NusB, a transcription antitermination protein, here from Lactobacillaceae, poses a mixed chemical problem. The site is largely helical and sets aromatic and aliphatic side chains beside acids, bases and amides. A binder has to cover the greasy surface without stranding the polar groups around it. All structures and outcomes here are computed rather than measured, so read every effect on binding as a prediction.

Target sequence: MANLTRHESRQAAFQILFALEKDPQNNNIDRLYDIVLEGKDFDDYLPRLVNGILGNKIDLDAQISEHLAAGWAIARINKADLVILRLAIYELSQQLVPYKVAIDEALILAKTFADEDDRKFVNGVLKNFAPKVEATDTKD

Starting binder, a minibinder of 83 residues: MLEELAEAIIEAVEKDEELRRLFEIFIALVDYNNTKAAKVLIEILLKAMGIDVSLFKDSESYRERLKEFKEALERIRKERESQ

A model of the two together, with the target as the first chain:
Amino acid sequence: MANLTRHESRQAAFQILFALEKDPQNNNIDRLYDIVLEGKDFDDYLPRLVNGILGNKIDLDAQISEHLAAGWAIARINKADLVILRLAIYELSQQLVPYKVAIDEALILAKTFADEDDRKFVNGVLKNFAPKVEATDTKD
Amino acid sequence: MLEELAEAIIEAVEKDEELRRLFEIFIALVDYNNTKAAKVLIEILLKAMGIDVSLFKDSESYRERLKEFKEALERIRKERESQ
Repeated sequence: MANLTRHESRQAAFQILFALEKDPQNNNIDRLYDIVLEGKDFDDYLPRLVNGILGNKIDLDAQISEHLAAGWAIARINKADLVILRLAIYELSQQLVPYKVAIDEALILAKTFADEDDRKFVNGVLKNFAPKVEATDTKD
Repeated sequence: MLEELAEAIIEAVEKDEELRRLFEIFIALVDYNNTKAAKVLIEILLKAMGIDVSLFKDSESYRERLKEFKEALERIRKERESQ
């Protein structure tokens, strides 16, 4: 029982990635792990998220930009929303979770670390990543 | 209680370069009125010291609490620099 759940891994990944987003010159990611995890053990899932997102930021941001309203630049997105979106889209792109899980977990992160406007924004962007069934009001 | 938390943070950041980086970013975010981002950073700092983060859970009042906390932090830091 020493390992994080996937939910806990997403929360830790968000916090690590957010800290890095706010401190781009930080080169001590191992210390951020220690800070966020408080000494808890973790399996591969957490570093898979963190390293995968950091290594694919340009592509993830390009995918986010494709689904913003006309005139919106990614620089206008709140950093918490940006990190949440990167995390969800990365999980989807790597087929780590079904769409419904990815969006539900992203909305939990928004509720935990942001506010209701952020939750609505994240939801609106992620609807564009739904699988081939067109987005509907009814969800599985 | 707020004063005690502020003293604990100032002592911790004096001894840990990474905590000091997060602390300075937190101060800047509060100064720029980016209280959503500031809330995320202060929660990370409190976790690092094993301190209960529930103080900032109420979304309606957290902006005021963050500003009060930032003022306490600055007051304590200034007092230490003056001695």

In the starting design, the binder's third helix lays A37, V40, L41, I44 and A48 against target F14, Q15, F18, I35 and F113. Its second helix runs past target K22 and D23, and binder D16, R21 and K36 form salt bridges. Every edit below is to the binder.

## Trial 1: positions 22 and 48

What happens when the starting design takes L to V at position 22 and A to V at position 48?

Prediction: It is far less likely to bind, by the model, and has no reliable placement on the target. L22, in the second helix, grazes target A19, L32 and I35, while A48 rests against I35. Valine shortens the first side chain, enlarges the second and suits helices less well than either. Either edit could be responsible.

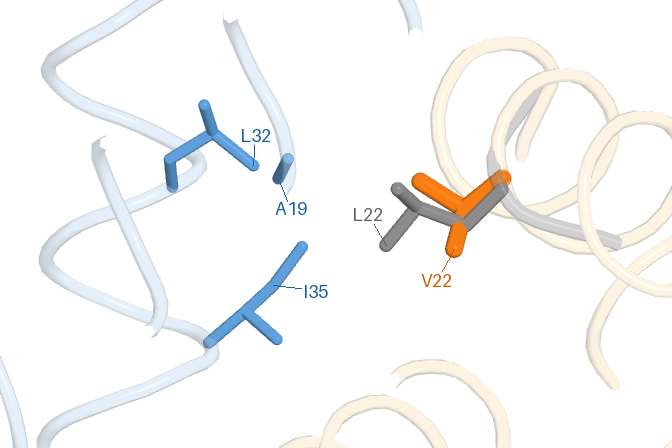
L to V at position 22, overlaid on the earlier pose near target A19, L32 and I35, with the old side chain gray, the new one orange and target residues blue. Dashes in these pictures mark polar contacts in a single prediction; a bond that most other predictions lack is treated as absent in the text.

## Trial 2: position 25

What does I to A at position 25 do?

Prediction: The design is predicted to bind much better and becomes the best design so far. I25, in the second helix, lies against target K22 and D23, whereas alanine only brushes K22. Binder E18 gives up a hydrogen bond to target N26 and an unfavorable approach to D23, and forms a salt bridge with R31. Binder R21 settles against D23 and Q25. Removing the branched side chain may let this helix seat with its charges better matched.

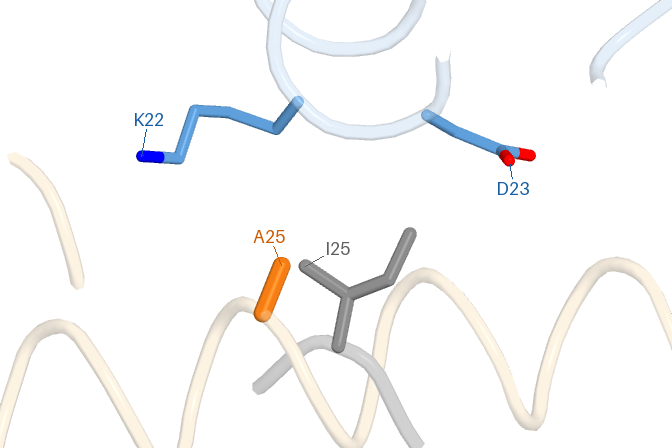
I to A at position 25, with target K22 and D23.

## Trial 3: positions 37 and 41

How does the design fare with A to W at position 37 and L to Y at position 41?

Prediction: Affinity is expected to fall sharply, and no dependable complex emerges. Both original residues touch target F18, and L41 also reaches K22. Aromatic rings can pair well with phenylalanine, but these probably need more room than the contact offers.

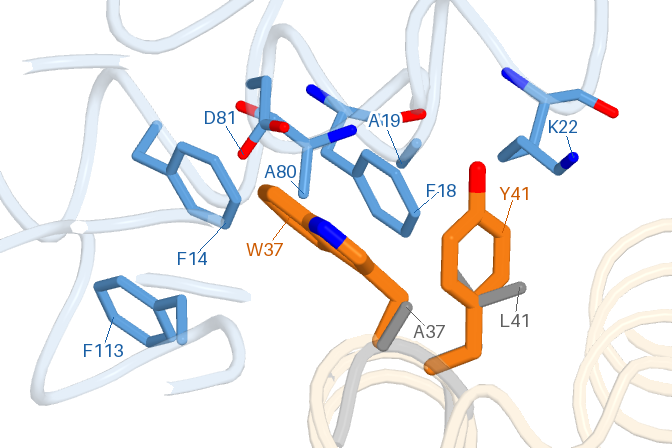
A to W at position 37 and L to Y at position 41, overlaid on the earlier pose with target F14, F18, A19, K22 and F113.

## Trial 4: positions 36 and 41

What follows from K to L at position 36 and L to M at position 41?

Prediction: Binding is predicted to be far worse, with the binder's placement uncertain. K36 donates a hydrogen bond to the backbone of target K111 and lies along F113 and A114. Leucine's side chain cannot supply that bond, and methionine changes the shape presented to target F18 and K22. The two effects cannot be separated.

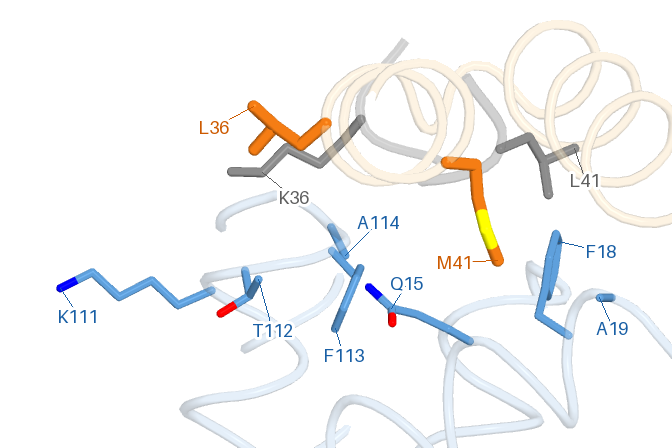
K to L at position 36 and L to M at position 41, with target F18, K111, F113 and A114.

## Trial 5: positions 16 and 21

What comes of D to M at position 16 and R to S at position 21?

Prediction: The variant is much less likely to bind, by the model, and finds no convincing pose. Binder D16, in a loop, pairs with target R31, and binder R21 pairs with target D23. Neutral replacements can make neither salt bridge, which plausibly explains the loss.

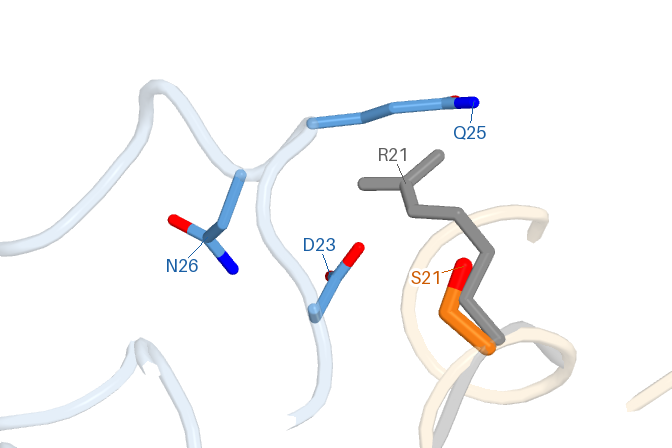
R to S at position 21, overlaid on the earlier pose with target D23, Q25 and N26.

## Trial 6: positions 36 and 44

What is the effect of K to R at position 36 with I to Y at position 44?

Prediction: The pair is expected to reduce affinity greatly, leaving no trustworthy pose. Arginine keeps the charge of K36 but brings a broader tip to the backbone of target K111. Tyrosine puts a large ring where I44 meets target Q15. Crowding at either spot is possible.

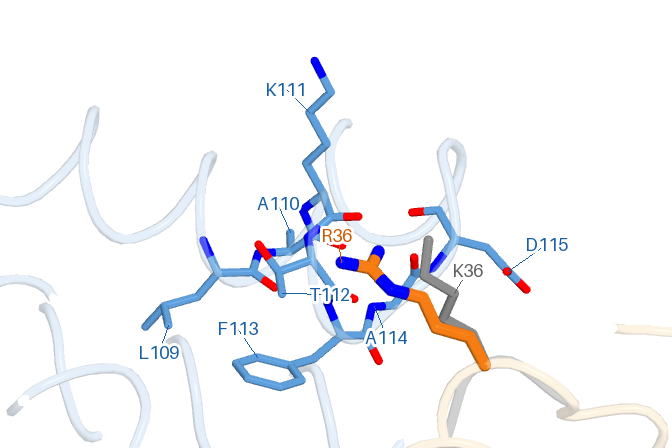
K to R at position 36, overlaid on the earlier pose with target K111, T112, F113 and A114.

## Trial 7: positions 47 and 48

How do K to R at position 47 and A to S at position 48 compare with the best design so far?

Prediction: The variant is predicted to bind worse. R47 keeps the salt bridge with target E38, but trades a hydrogen bond to the V36 backbone for one to Q15 and shifts from V36 to I35. S48 still touches I35. A hydroxyl against that hydrocarbon may be costly, though the arginine could also contribute.

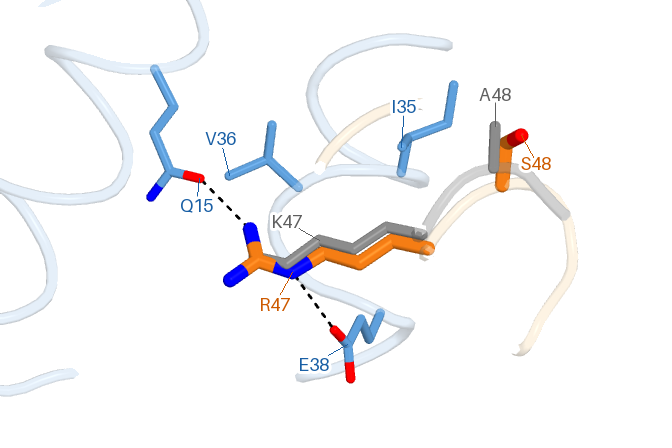
K to R at position 47 and A to S at position 48, with target Q15, I35, V36 and E38.

## Trial 8: positions 21 and 29

What happens with R to N at position 21 and L to E at position 29?

Prediction: These edits are expected to reduce affinity. N21 hydrogen-bonds to target D23 but loses the salt bridge and the contact with Q25. E29 gains a salt bridge with target K22 but gives up leucine's contact with F18. The new charge pair apparently does not repay those losses.

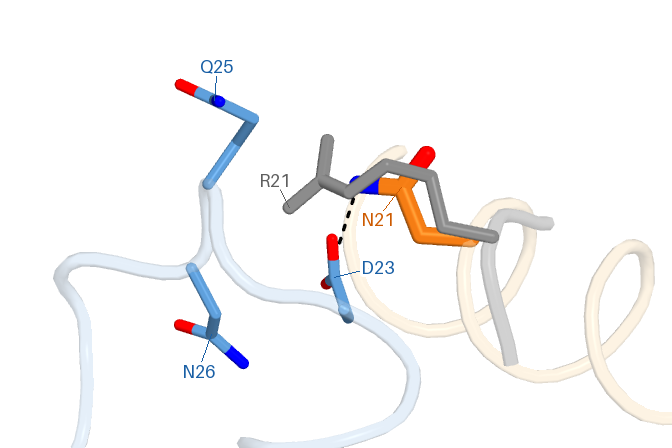
R to N at position 21, with target D23, Q25 and N26.

## Trial 9: position 41

What does L to V at position 41 do alone?

Prediction: The design is far less likely to bind, by the model, and its pose becomes unreliable. Valine is still hydrophobic, but shorter and branched nearer the backbone, so it probably cannot cover target F18 and K22 as leucine does. Together with the tyrosine and methionine variants, this suggests that shape matters here.

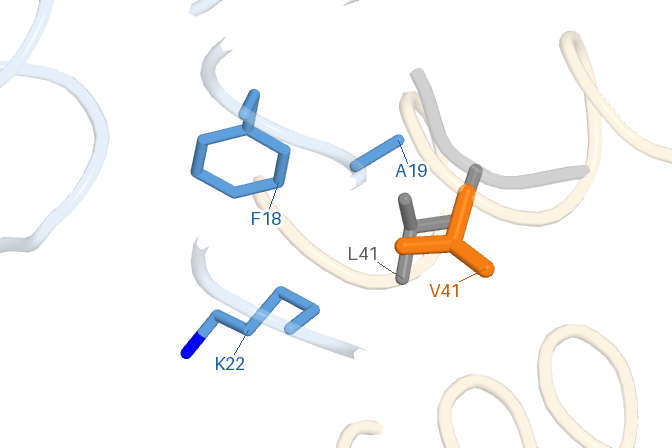
L to V at position 41, with target F18, A19 and K22.

## Trial 10: positions 32 and 53

What results from Y to K at position 32 and V to P at position 53?

Prediction: The variant is predicted to bind better and becomes the best design so far. Neither position touches the target steadily, before or after, so contacts do not explain the gain. Proline might stiffen the loop at 53, or lysine might suit the second helix's surface.

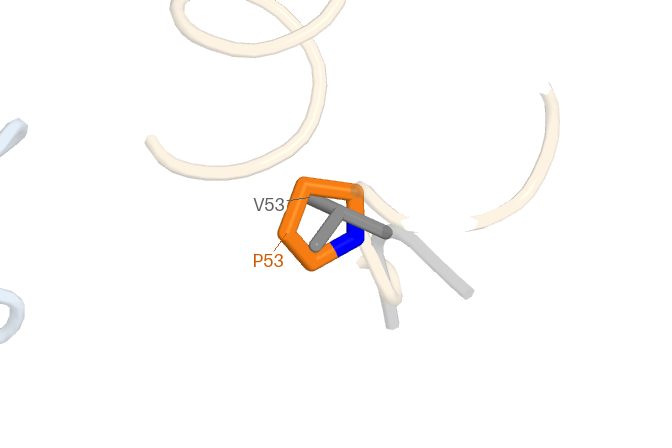
V to P at position 53, with no target residue close enough to draw.

## Trial 11: positions 29 and 44

How does the design respond to L to I at position 29 and I to L at position 44?

Prediction: A large drop in affinity is expected, with no credible docking. L29 lies against target K22, and I44 against Q15. Both edits preserve size and hydrophobicity while moving a branch, which suggests that at least one position is sensitive to shape.

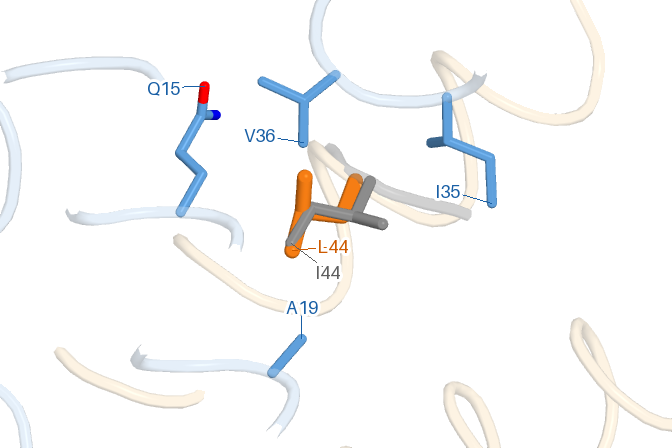
I to L at position 44, with target Q15, A19, I35 and V36.

## Trial 12: positions 23 and 34

What do F to M at position 23 and N to Q at position 34 bring?

Prediction: They are expected to enhance affinity, and both are carried forward. Position 23 has no steady target contact either way. In a binder loop, N34 only skims target N78, while the longer glutamine hydrogen-bonds to it. Binder I44 also gains target V36 and K47 pairs with E38, although L22 leaves A19 and K36 loses a hydrogen bond to the A114 backbone. The added reach is a plausible cause, but is not tested alone.

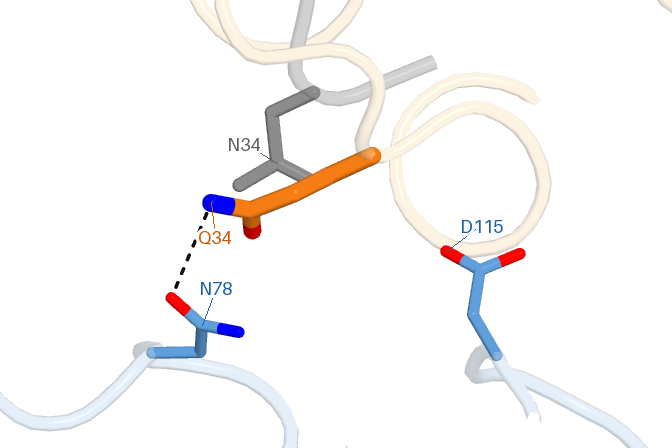
N to Q at position 34, with target N78 and D115.

## Trial 13: position 39

What changes with K to R at position 39?

Prediction: Predicted binding is about the same, so the edit is not kept. K39, in the third helix, makes no lasting target contact, and arginine merely brushes target T112. The swap conserves charge and seems to add little.

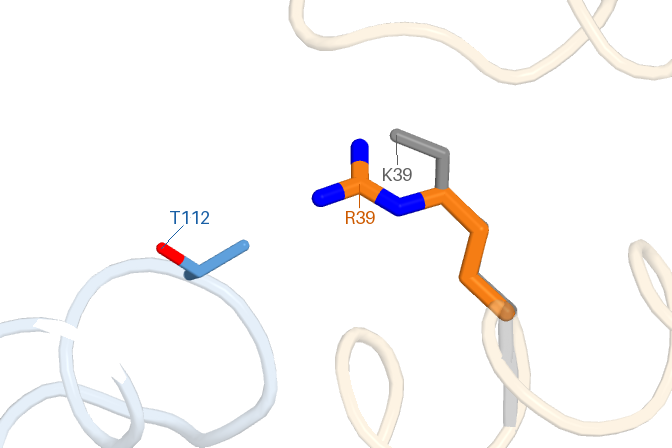
K to R at position 39, with target T112.

## Trial 14: positions 25 and 34

What happens with A to Y at position 25 and Q to R at position 34?

Prediction: Affinity is expected to be essentially unchanged, and neither edit is kept. Y25 extends from target K22 to F18 and E21. R34 replaces the hydrogen bond to target N78 with salt bridges to D115 and D118. However, binder L29 and L41 lose K22, and R21 loses Q25, so gains and losses may cancel. Position 25 can evidently hold a ring in this pairing, which hints that isoleucine's drawback is branching more than bulk.

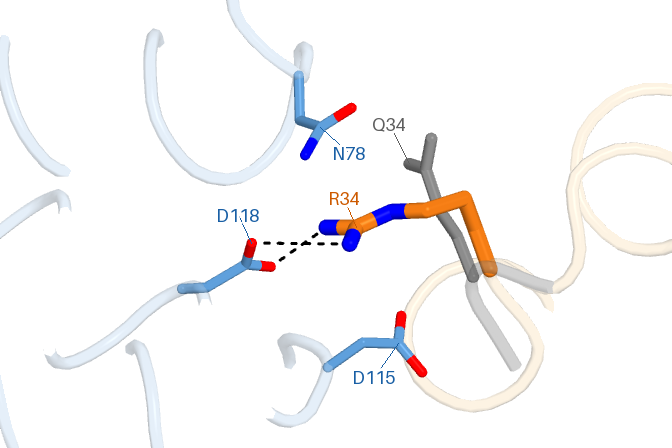
Q to R at position 34, with target N78, D115 and D118.

## Trial 15: positions 1 and 9

What follows from M to S at position 1 and I to V at position 9?

Prediction: The variant is more likely to bind, by the model, and becomes the best design so far. Neither the chain's first residue nor position 9, in the first helix, has a steady target contact in either form. The interface offers no explanation.

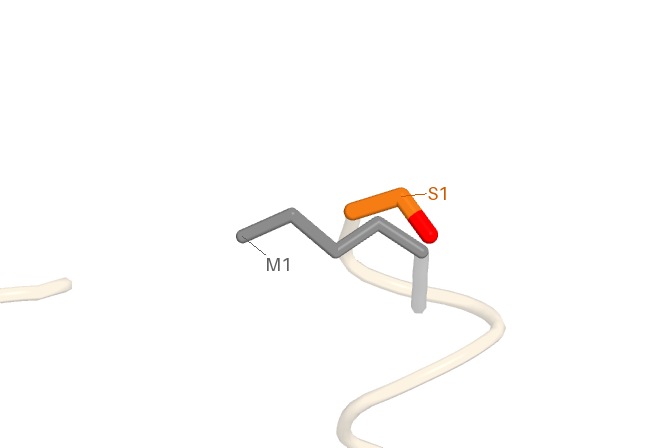
M to S at position 1, with no target residue close enough to draw.

## Trial 16: positions 47 and 63

How does the design fare with K to Y at position 47 and R to L at position 63?

Prediction: It is predicted to bind much worse. Y47 still touches target E38 but loses lysine's salt bridge and its contact with I35. R63, in the fourth helix, pairs with target D115, whereas leucine makes no steady contact. Leaving both acids without these partners is the likely cost.

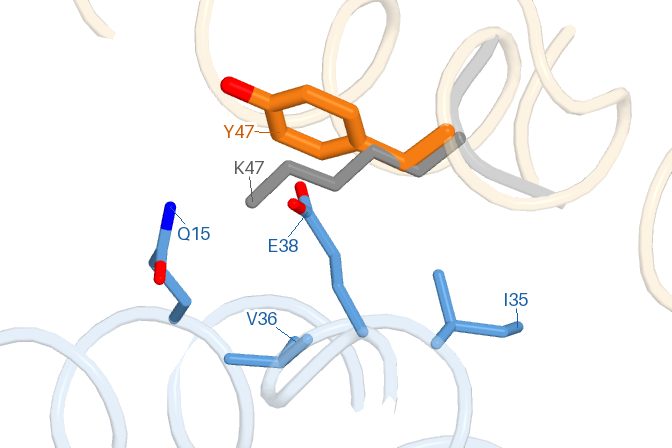
K to Y at position 47, with target Q15, I35, V36 and E38.

## Trial 17: positions 37 and 47

What comes of A to I at position 37 and K to Y at position 47?

Prediction: The design is far less likely to bind, by the model, and no pose is well supported. A37 sits against target F18, with its backbone hydrogen-bonded to that of F113. Isoleucine may obstruct this close approach, but tyrosine again removes the charge facing target E38, so the cause is uncertain.

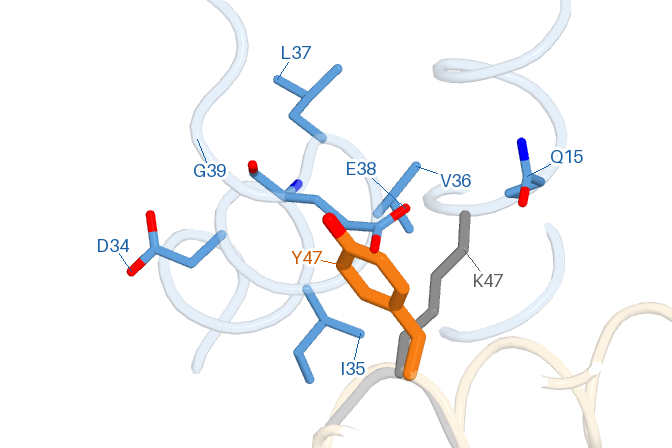
K to Y at position 47, overlaid on the earlier pose with target I35, V36 and E38.

## The resulting design

The best design overall comes from trial 15 and is predicted to bind far better than the start, with a confidently modelled interface. It carries S1, V9, M23, A25, K32, Q34 and P53.

Final sequence: SLEELAEAVIEAVEKDEELRRLMEAFIALVDKNQTKAAKVLIEILLKAMGIDPSLFKDSESYRERLKEFKEALERIRKERESQ

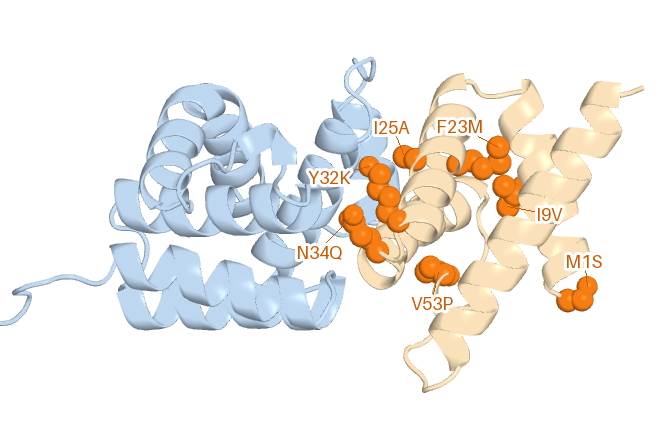
The final complex, with the target pale blue, the binder pale orange and side chains that differ from the start as orange spheres.

## What the target wants

The predictions favor a closely fitted third helix. Binder A37, V40 and L41 cover target F18, with V40 also reaching F14 and F113, while I44 meets Q15 and V36, and A48 meets I35. They favor alanine at 37 and 48, leucine at 41 and isoleucine at 44. In the second helix, they favor leucine at 29 and alanine over isoleucine at 25.

Around this core, the favored design matches charges: binder D16 and E18 with target R31, R21 with D23, K47 with E38, and R63 with D115. Binder K36 and Q34 offer hydrogen bonds to the target's K111 backbone and N78.

The predictions argue against enlarging or rebranching the core side chains and against neutralizing those charges, although most of that evidence comes from paired edits. Extra contacts alone do not guarantee a predicted gain, and positions away from the interface are also worth exploring.